Side-chain changes in a nanobody against a head decoration protein

The target was a head decoration protein, or possibly one domain of it. Proteins of this kind sit on the outside of bacteriophage capsids.

Target sequence: MTVLTMSPTRGDLLKYELNASYCREAVTLKAGTNYALGSVLGRITASGKYRLSPDAEVVGDEGAEVATAVLIEAVDATAGDRTGLVVARGPAIVSKAALVFDASVDDAAKTAVKHAELSSAGIVPRDTA

Starting nanobody sequence: EVQLQASGGGFVQPGGSLRLSCAASGATSNVFAMGWFRQAPGKEREFVSAIMYAVRVQHYYADSVKGRFTISRDNSKNTVYLQMNSLRAEDTATYYCAWAGEIEEGRYTLYWGQGTQVTVSS

This is the structural model for those sequences.
């Protein structure tokens, strides 16, 4: 086996939240993906399920292209929908370096859009030491 | 060091209104959020409302108070208010102001004020 790089812990990702019981929420993660801790998620309007937030609207998953939550535990939903714990609202601070994006978010400009969308939800990404 | 002074608690009948205020003083320049928590006897302290100082000011409310309570701030960002309308017996609690801010790069802290009592009873 190659040496696995340890994924960021919750403490590496979530630098501050004013109140855990308010900021966190259990959500349904759409099947088909192995979601890493730090996954940047959007809500699918039709089903209410969450998926990795793509750069642009995806037919059938409309709404998810707006980032609204960050996953704070790894969840393997490859074989079926799974429940995952997210930060869904602020006041909260997350580390930019610990965020994990959909493959379609593949440059700095697209990443900056996701940072702005999370900030609008009160989940403020920061360059932290 | 940040000090918080909360005031405005009191006795009110159901359906009545109160306005709480909380003034922060000291090293307050790096505030990122202020808010209100409450604690009824025998219960854990619970979140009520917060205001976050981001690019745009953002307001947050626990579900139990949405539509009835409004958080606001003065221009200095050092004083927050909680307007409590349509008060119910279950709003009876000691209300605590909280201040959250960055005291060093990447290091955040939380200061609490002394509580102010809100009693809603016939």
């Amino acid at each position: 086996m190659t040496v696995l790089t340890m994924s960021p812990t919750r403490g590496d990702l979530l630098k501050y939240e004013l109140n855990a019981s308010y900021c966190r929420e259990a959500v349904t993660l759409k099947a088909g993906t192995n979601y890493a801790l730090g996954s940047v998620l959007g809500r699918i309007t039709a089903s209410g399920k969450y998926r990795l937030s793509p750069d642009a609207e995806v037919v059938g998953d409309e709404g998810a292209e707006v980032a609204t939550a960050v996953l704070i535990e790894a969840v393997d939903a490859t074989a079926g929908d799974r429940t995952g714990l997210v930060v869904a609202r602020g006041p909260a601070i997350v580390s930019k370096a610990a965020l994990v994006f959909d493959a379609s978010v593949d440059d700095a400009a697209k990443t900056a859009v996701k940072h702005a969308e999370l900030s609008s939800a009160g989940i403020v990404p920061r360059d932290t030491a | 060091e940040v000090q918080l002074q909360a005031s405005g608690g009191g006795f009110v009948q159901p359906g009545g209104s109160l306005r709480l205020s909380c003034a922060a003083s000291g090293a307050t320049s790096n505030v990122f959020a202020m808010g209100w928590f409450r604690q009824a006897p025998g219960k854990e302290r619970e979140f009520v409302s917060a205001i976050m100082y981001a690019v745009r000011v953002q307001h947050y409310y626990a579900d139990s108070v949405k539509g009835r309570f409004t958080i606001s701030r003065d221009n200095s960002k050092n004083t927050v208010y909680l307007q409590m309308n349509s008060l119910r017996a279950e709003d009876t609690a000691t209300y605590y102001c909280a201040w959250a801010g960055e005291i060093e790069e990447g290091r955040y802290t939380l200061y609490w004020g002394q509580g102010t009592q809100v009693t809603v009873s016939s």

The site combined strand residues (Lys15, Tyr16, Ala92, Ile93, Val124, Arg126), loop residues (Leu18, Asn19, Gly90, Pro91, Gly122, Thr128) and helical ones (Tyr22, Ser119 to Ala121). Numbering is sequential along each chain and follows no antibody scheme. All structures and outcomes here are a model's predictions, plausible but untested by experiment.

In the starting nanobody, Phe32 and Ala33 of CDR1 and Ala100 and Tyr108 of CDR3 together covered target Tyr16, Pro91 and Ile93. CDR2 supplied Met52 and Gln58, while framework residues Phe37, Phe47 and Tyr60 lay across target Leu18, Asn19, Tyr22, Gly90 and Pro91. Each variant was made from the best design so far, the incumbent, and compared with it.

Variant 1. Phe32Trp in CDR1 was paired with Tyr108Asn in CDR3. Both original rings rested on target Tyr16 and Ile93; Phe32 also reached Pro91, and Tyr108 hydrogen-bonded to Arg126. Predicted binding was greatly reduced. The model could not place the nanobody reliably, perhaps because one ring had grown and the other vanished over the same patch.

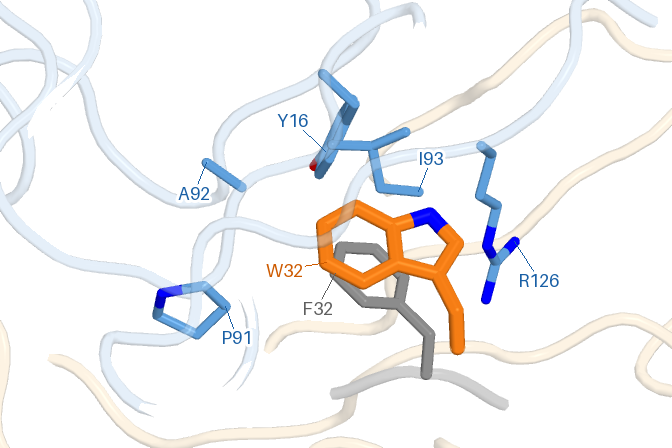
Phe32Trp near target Tyr16, Pro91 and Ile93, with the old side chain gray, the new one orange and target residues blue. The close-ups each come from a single predicted structure, whose polar contacts are dashed; the text counts only contacts that most of the models share.

Variant 2. Arg56Tyr altered a CDR2 residue that grazed target Ser120, and Tyr108His replaced the ring contacting target Tyr16, Ile93 and Arg126. The variant was predicted to bind far more weakly, and no dependable complex emerged. Histidine is smaller and more polar than tyrosine and may have covered that surface poorly, though either change could have been responsible.

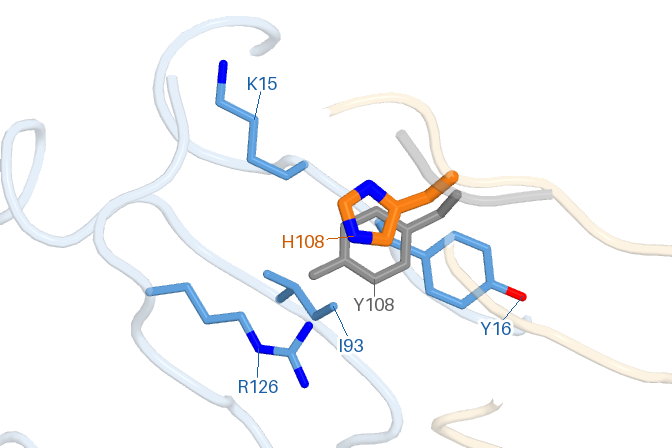
Tyr108His beside target Lys15, Tyr16, Ile93 and Arg126.

Variant 3. Gln58Thr shortened a CDR2 side chain that hydrogen-bonded to the target backbone at Ser119 and Gly122. Predicted binding was essentially unchanged, and the incumbent stayed. Threonine made no lasting contact, suggesting that those bonds were worth little overall, as often happens where water can substitute for them.

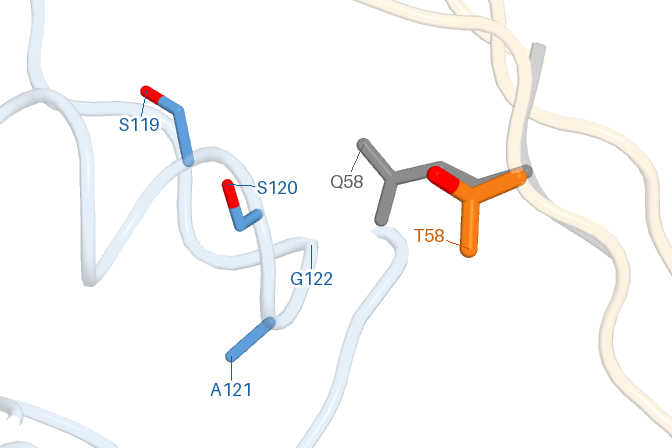
Gln58Thr with target Ser119, Ser120, Ala121 and Gly122.

Variant 4. Ala50Val in CDR2 came with Leu110Ile in CDR3. The alanine sat against target Pro91, while the leucine brushed target Tyr16 and Leu18. The pair was expected to reduce affinity sharply. The binding geometry became uncertain, leaving no contacts to interpret. Both new residues branch close to the backbone, where room may have been limited.

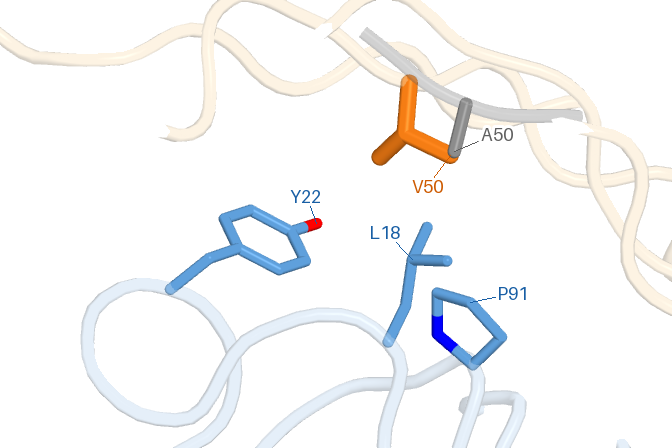
Ala50Val near target Leu18, Tyr22 and Pro91.

Variant 5. Phe32Asn and Ala50Tyr changed two residues that touched target Pro91, the first also meeting Tyr16 and Ile93. By the model, this variant was much less likely to bind, and it had no well-defined position on the target. Asparagine may have covered too little nonpolar surface, or tyrosine may have overfilled the alanine's space.

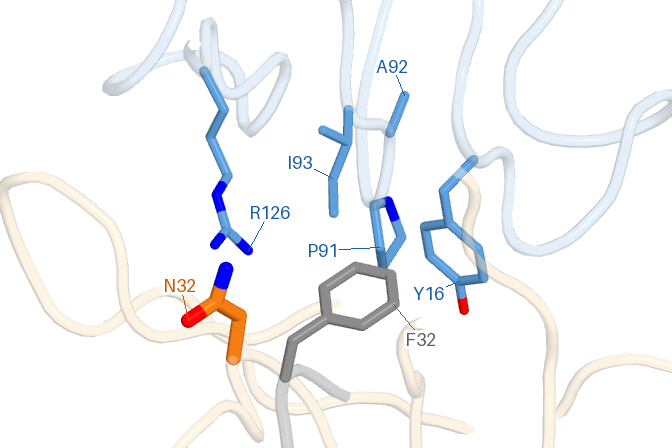
Phe32Asn with target Tyr16, Pro91 and Ile93.

Variant 6. Phe32Ile and Tyr108Arg replaced both rings over target Tyr16 and Ile93. These changes were predicted to impair binding severely, and the complex could not be modelled with confidence. Isoleucine keeps the hydrophobicity but lacks the flat face, and arginine would bring positive charge near target Lys15 and Arg126; either might have hurt.

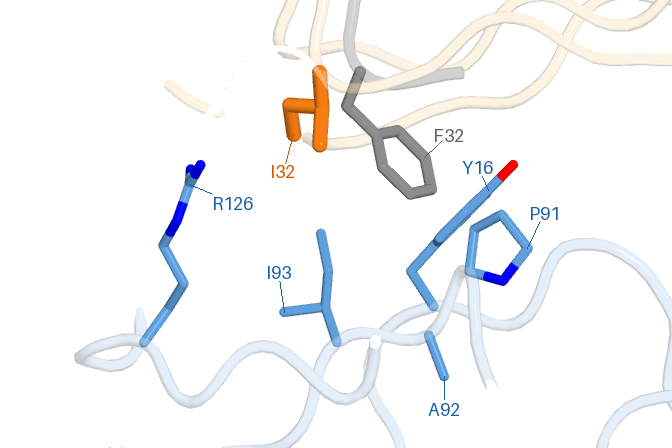
Phe32Ile near target Tyr16, Pro91, Ile93 and Arg126.

Variant 7. Glu102Lys and Leu110Ser altered two CDR3 residues with only glancing contacts, the first to target Arg126 and the second to Tyr16 and Leu18. Predicted binding was reduced, so the starting design remained the incumbent. The nanobody's placement was unreliable. Reversing a charge beside an arginine was a plausible cost, as was shortening residue 110.

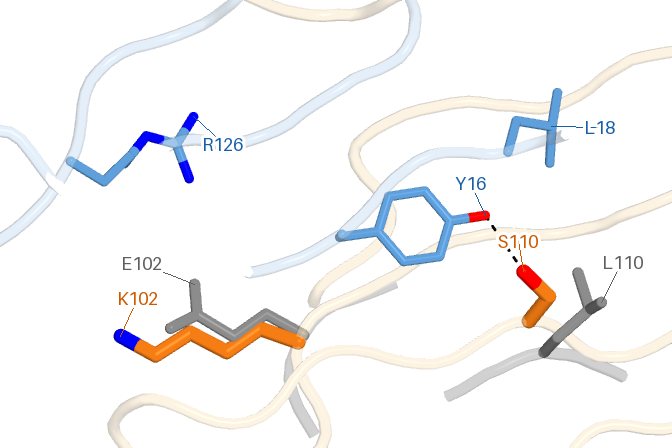
Leu110Ser and Glu102Lys with target Tyr16, Leu18 and Arg126.

Variant 8. Ser29Phe changed a CDR1 residue with no persistent target contact, and Leu110Gln replaced the leucine skimming target Tyr16 and Leu18. The pair was expected to enhance affinity, and both changes were carried forward. Gln110 hydrogen-bonded to target Tyr16, Phe29 stayed out of the interface, and binder Phe32 lost its contact with target Pro91. The new bond was the most visible explanation, although an indirect effect of Phe29 could not be excluded.

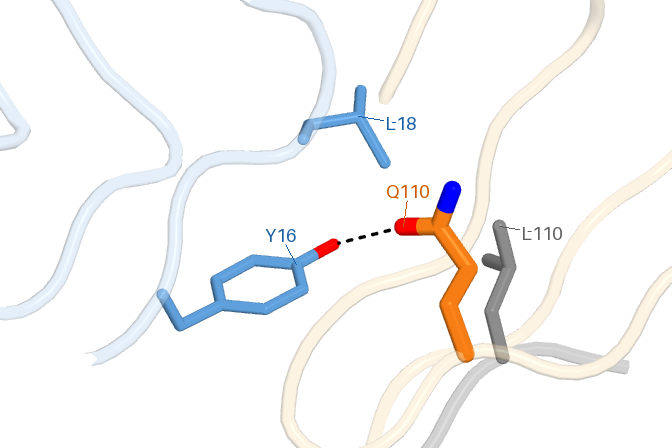
Leu110Gln beside target Tyr16 and Leu18.

Variant 9. Gln58His and Gln110Trp exchanged two glutamines for rings. In the incumbent, Gln58 bonded to the target backbone at Ser119 and Ser120, and Gln110 to target Tyr16. Predicted binding fell steeply, and the model settled on no clear arrangement. Since position 58 had tolerated threonine, suspicion fell more on the bulky tryptophan, but neither change was tested alone.

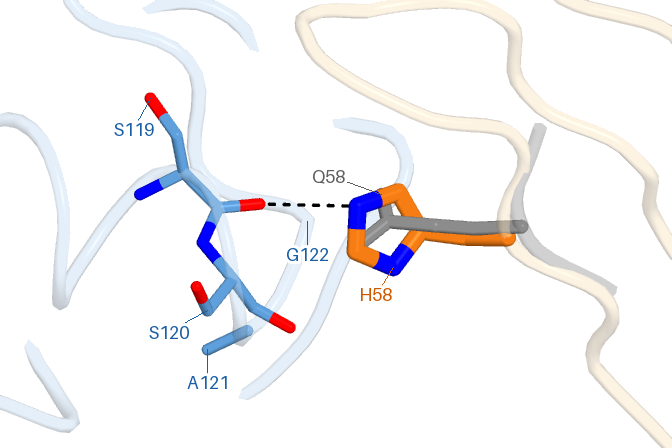
Gln58His near target Ser119, Ser120 and Gly122.

Variant 10. Met52Tyr and Arg56Ile both lay in CDR2, where the methionine rested on target Pro91 and Val124 and the arginine just reached Ser120. The variant was predicted to bind more weakly. Tyr52 kept the old contacts, added target Gly122 and hydrogen-bonded to the Ala92 backbone, while Ile56 lost touch with the target. The contacts did not readily explain the result; burying a hydroxyl may have cost more than its bond returned, or isoleucine may have suited the loop poorly.

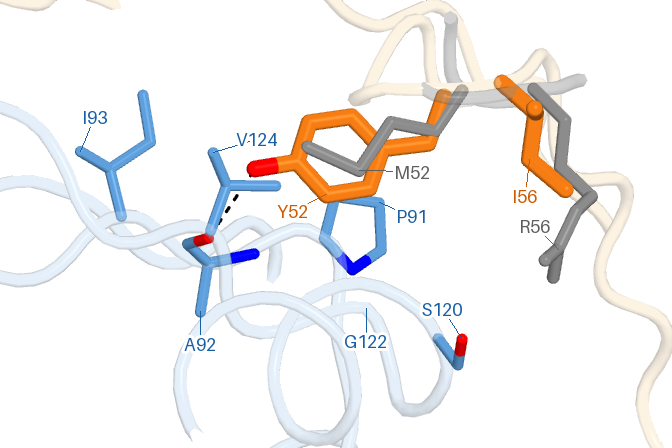
Met52Tyr and Arg56Ile with target Pro91, Ala92, Ser120 and Val124.

Variant 11. Met52Phe alone replaced the methionine lying on target Pro91 and Val124. It was predicted to improve binding and joined the incumbent. The ring contacted target Pro91, Gly122 and Val124, and binder Ala54 and Val55 now also met Val124, although binder Ala33 left Pro91. A rigid, nonpolar ring probably fitted this patch better than flexible methionine and helped seat the neighboring loop.

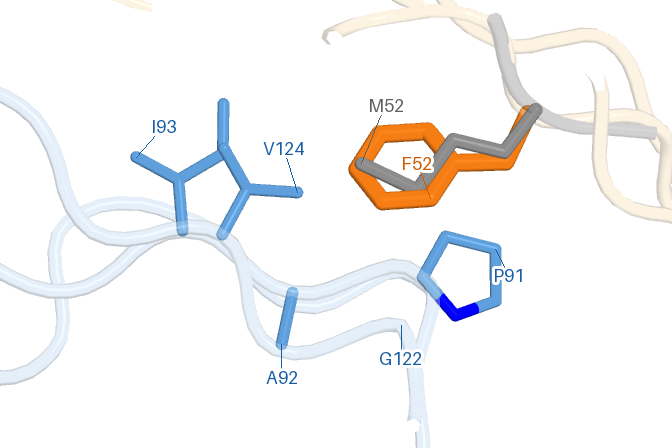
Met52Phe beside target Pro91, Gly122 and Val124.

Variant 12. Phe52Tyr added a hydroxyl to the ring on target Pro91, Gly122 and Val124, and Ala100Arg enlarged a CDR3 residue lying against target Tyr16. A large loss of affinity was predicted, with no trustworthy bound structure. Arginine may have lacked room, but tyrosine at 52 had now appeared in two setbacks and could have shared the blame.

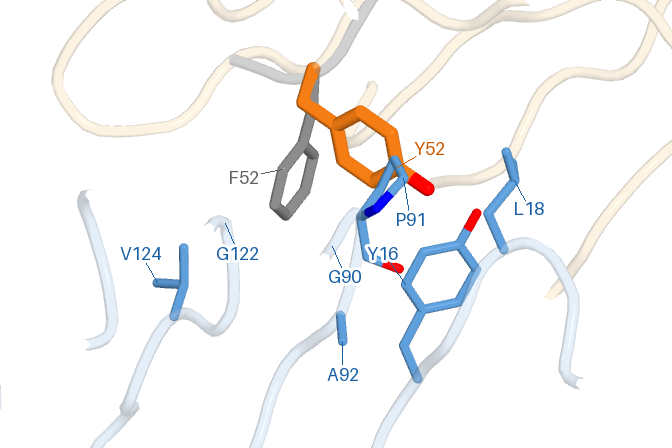
Phe52Tyr, with the variant laid onto the earlier design's pose, near target Pro91, Ala92, Gly122 and Val124.

Variant 13. Tyr108Lys changed only the CDR3 ring, which by then lay against target Lys15, Tyr16 and Ile93. It was expected to reduce affinity. Lysine nevertheless kept those neighbors and hydrogen-bonded to target Thr128, and binder Phe52 gained contact with target Ala92. A flexible, positive chain near target Lys15 and Arg126 was probably a poor substitute for a broad ring, even while touching the same residues.

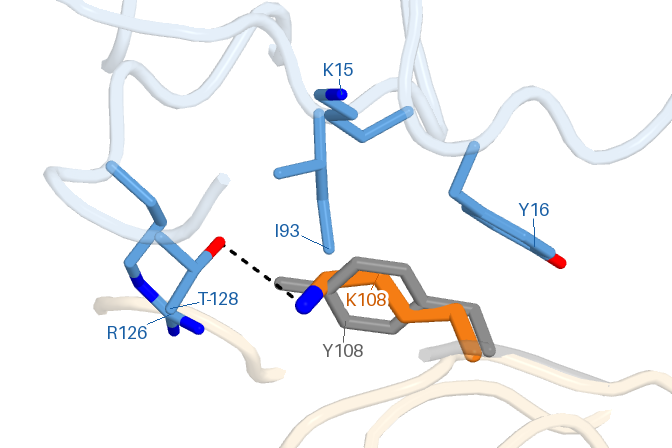
Tyr108Lys with target Lys15, Tyr16, Ile93, Arg126 and Thr128.

Variant 14. Phe32Met and Tyr108Phe altered the two rings on target Tyr16 and Ile93, the second of which also met Lys15. The model made this variant far less likely to bind. Phe108 preserved the tyrosine's contacts, but Met32 left Tyr16 and only grazed Ile93 and Arg126, and binder Val55 came away from target Val124. This pointed toward loss of the ring at 32, without ruling out a role for the hydroxyl at 108.

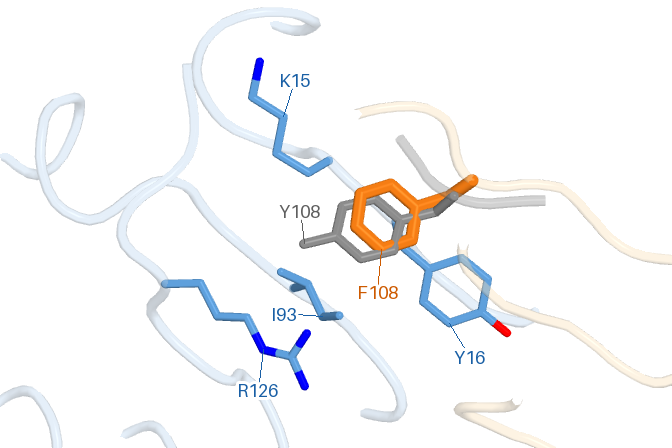
Tyr108Phe near target Lys15, Tyr16, Ile93 and Arg126.

Variant 15. Ala54Met and Arg56Met put two methionines into CDR2, where the alanine touched target Val124 and the arginine lightly met Ser120. The variant was predicted to bind more tightly and became the incumbent. Met54 spanned target Ile93 and Val124, and Met56 settled against Ser120. Long, uncharged side chains probably buried more surface here, though their separate contributions were unknown.

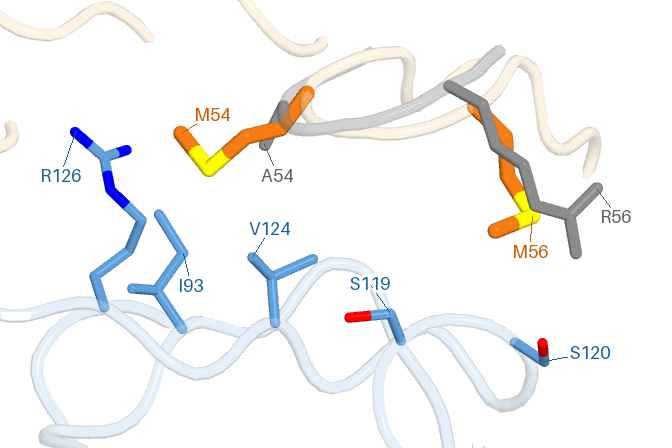
Ala54Met and Arg56Met with target Ile93, Ser120 and Val124.

Variant 16. Phe52Leu replaced the ring on target Pro91, Gly122 and Val124, and Gln58Arg replaced the glutamine bonded to the target backbone at Ser119 and Ser120. Together they were predicted to impair binding greatly. Leu52 no longer reached Val124. Arg58 lay along Ser120 and Ala121, keeping the bond to Ser120 but losing that to Ser119. Poorer coverage by leucine was a likely cause, and the arginine may have added to it.

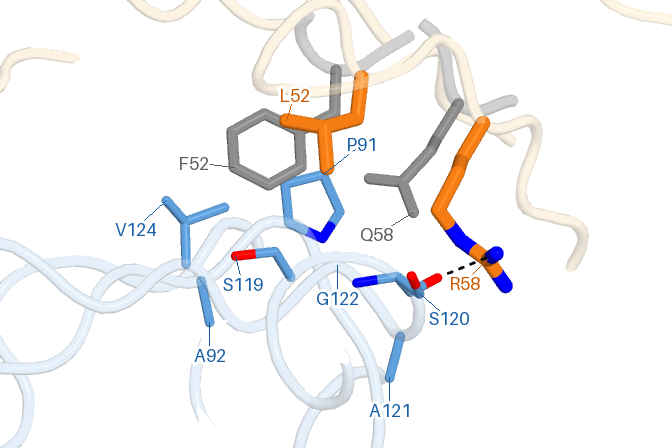
Gln58Arg and Phe52Leu near target Pro91, Ser119, Ser120, Ala121 and Val124.

Variant 17. Met34Ser in CDR1 and Thr109Tyr in CDR3 changed residues that made no consistent contact with the target. Predicted binding was improved, and both were kept. Ser34 made only marginal contact with target Leu18, and Tyr109 remained off the interface. Elsewhere, binder Ala50 gained contact with target Leu18, and binder Glu105 with target Thr128. The changed residues' own contacts explained little, so the loops may have been repositioned indirectly.

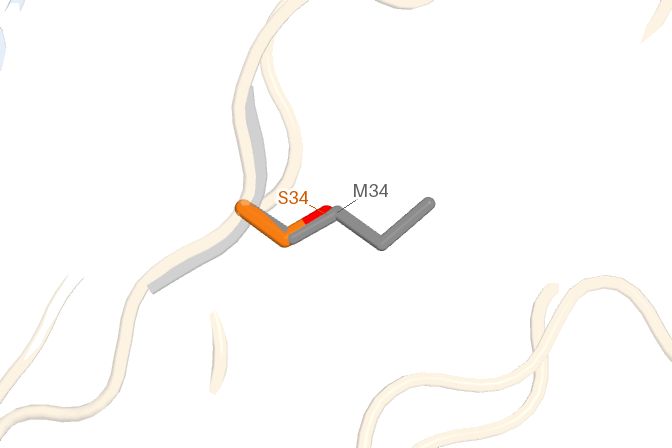
Met34Ser, with no target residue close enough to be drawn.

Variant 17 was the best design overall and was predicted to bind far more tightly than the start. It carried Ser29Phe, Met34Ser, Met52Phe, Ala54Met, Arg56Met, Thr109Tyr and Leu110Gln, and its interface was modelled with confidence.

Final nanobody sequence: EVQLQASGGGFVQPGGSLRLSCAASGATFNVFASGWFRQAPGKEREFVSAIFYMVMVQHYYADSVKGRFTISRDNSKNTVYLQMNSLRAEDTATYYCAWAGEIEEGRYYQYWGQGTQVTVSS

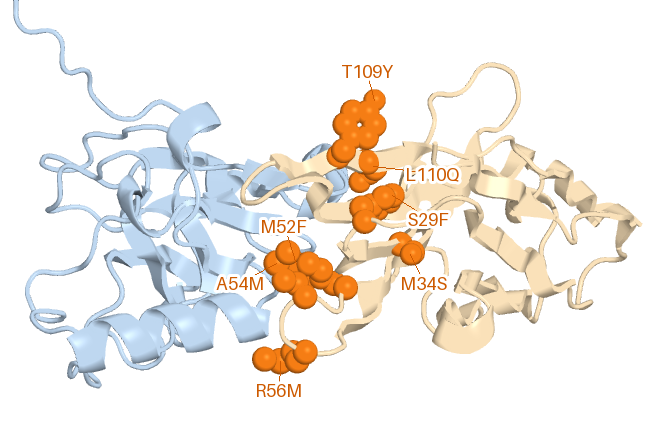
The whole final complex, with the target pale blue, the binder pale orange and side chains that differ from the start as orange spheres.

The predictions favored a binder that covered the target's nonpolar surface with aromatic rings: Phe32 and Tyr108 over target Tyr16 and Ile93, and Phe52 over target Pro91, Gly122 and Val124. Single changes supported phenylalanine over methionine at 52 and tyrosine over lysine at 108, whereas the case for Phe32 rested on paired changes. Binder Met54, Val55 and Met56 extended the cover across target Ile93, Val124 and Ser120. Framework Phe37, Phe47 and Tyr60 stayed in contact but were never varied.

Around this core, the favored design had polar partners. Binder Gln110 hydrogen-bonded to target Tyr16 and the Leu18 backbone, while target Arg126 formed a salt bridge with binder Glu102 and a hydrogen bond with Tyr108. The backbone bonds made by binder Gln58 appeared dispensable, at least in the starting design.

Largely on the evidence of paired changes, the predictions also favored keeping alanine at 50 and 100, and avoiding tyrosine or leucine at 52, replacement of either ring at 32 or 108, and positive charge at 102 or 108. An added hydrogen bond did not by itself ensure better predicted binding; the shape and polarity of the whole side chain seemed to matter more.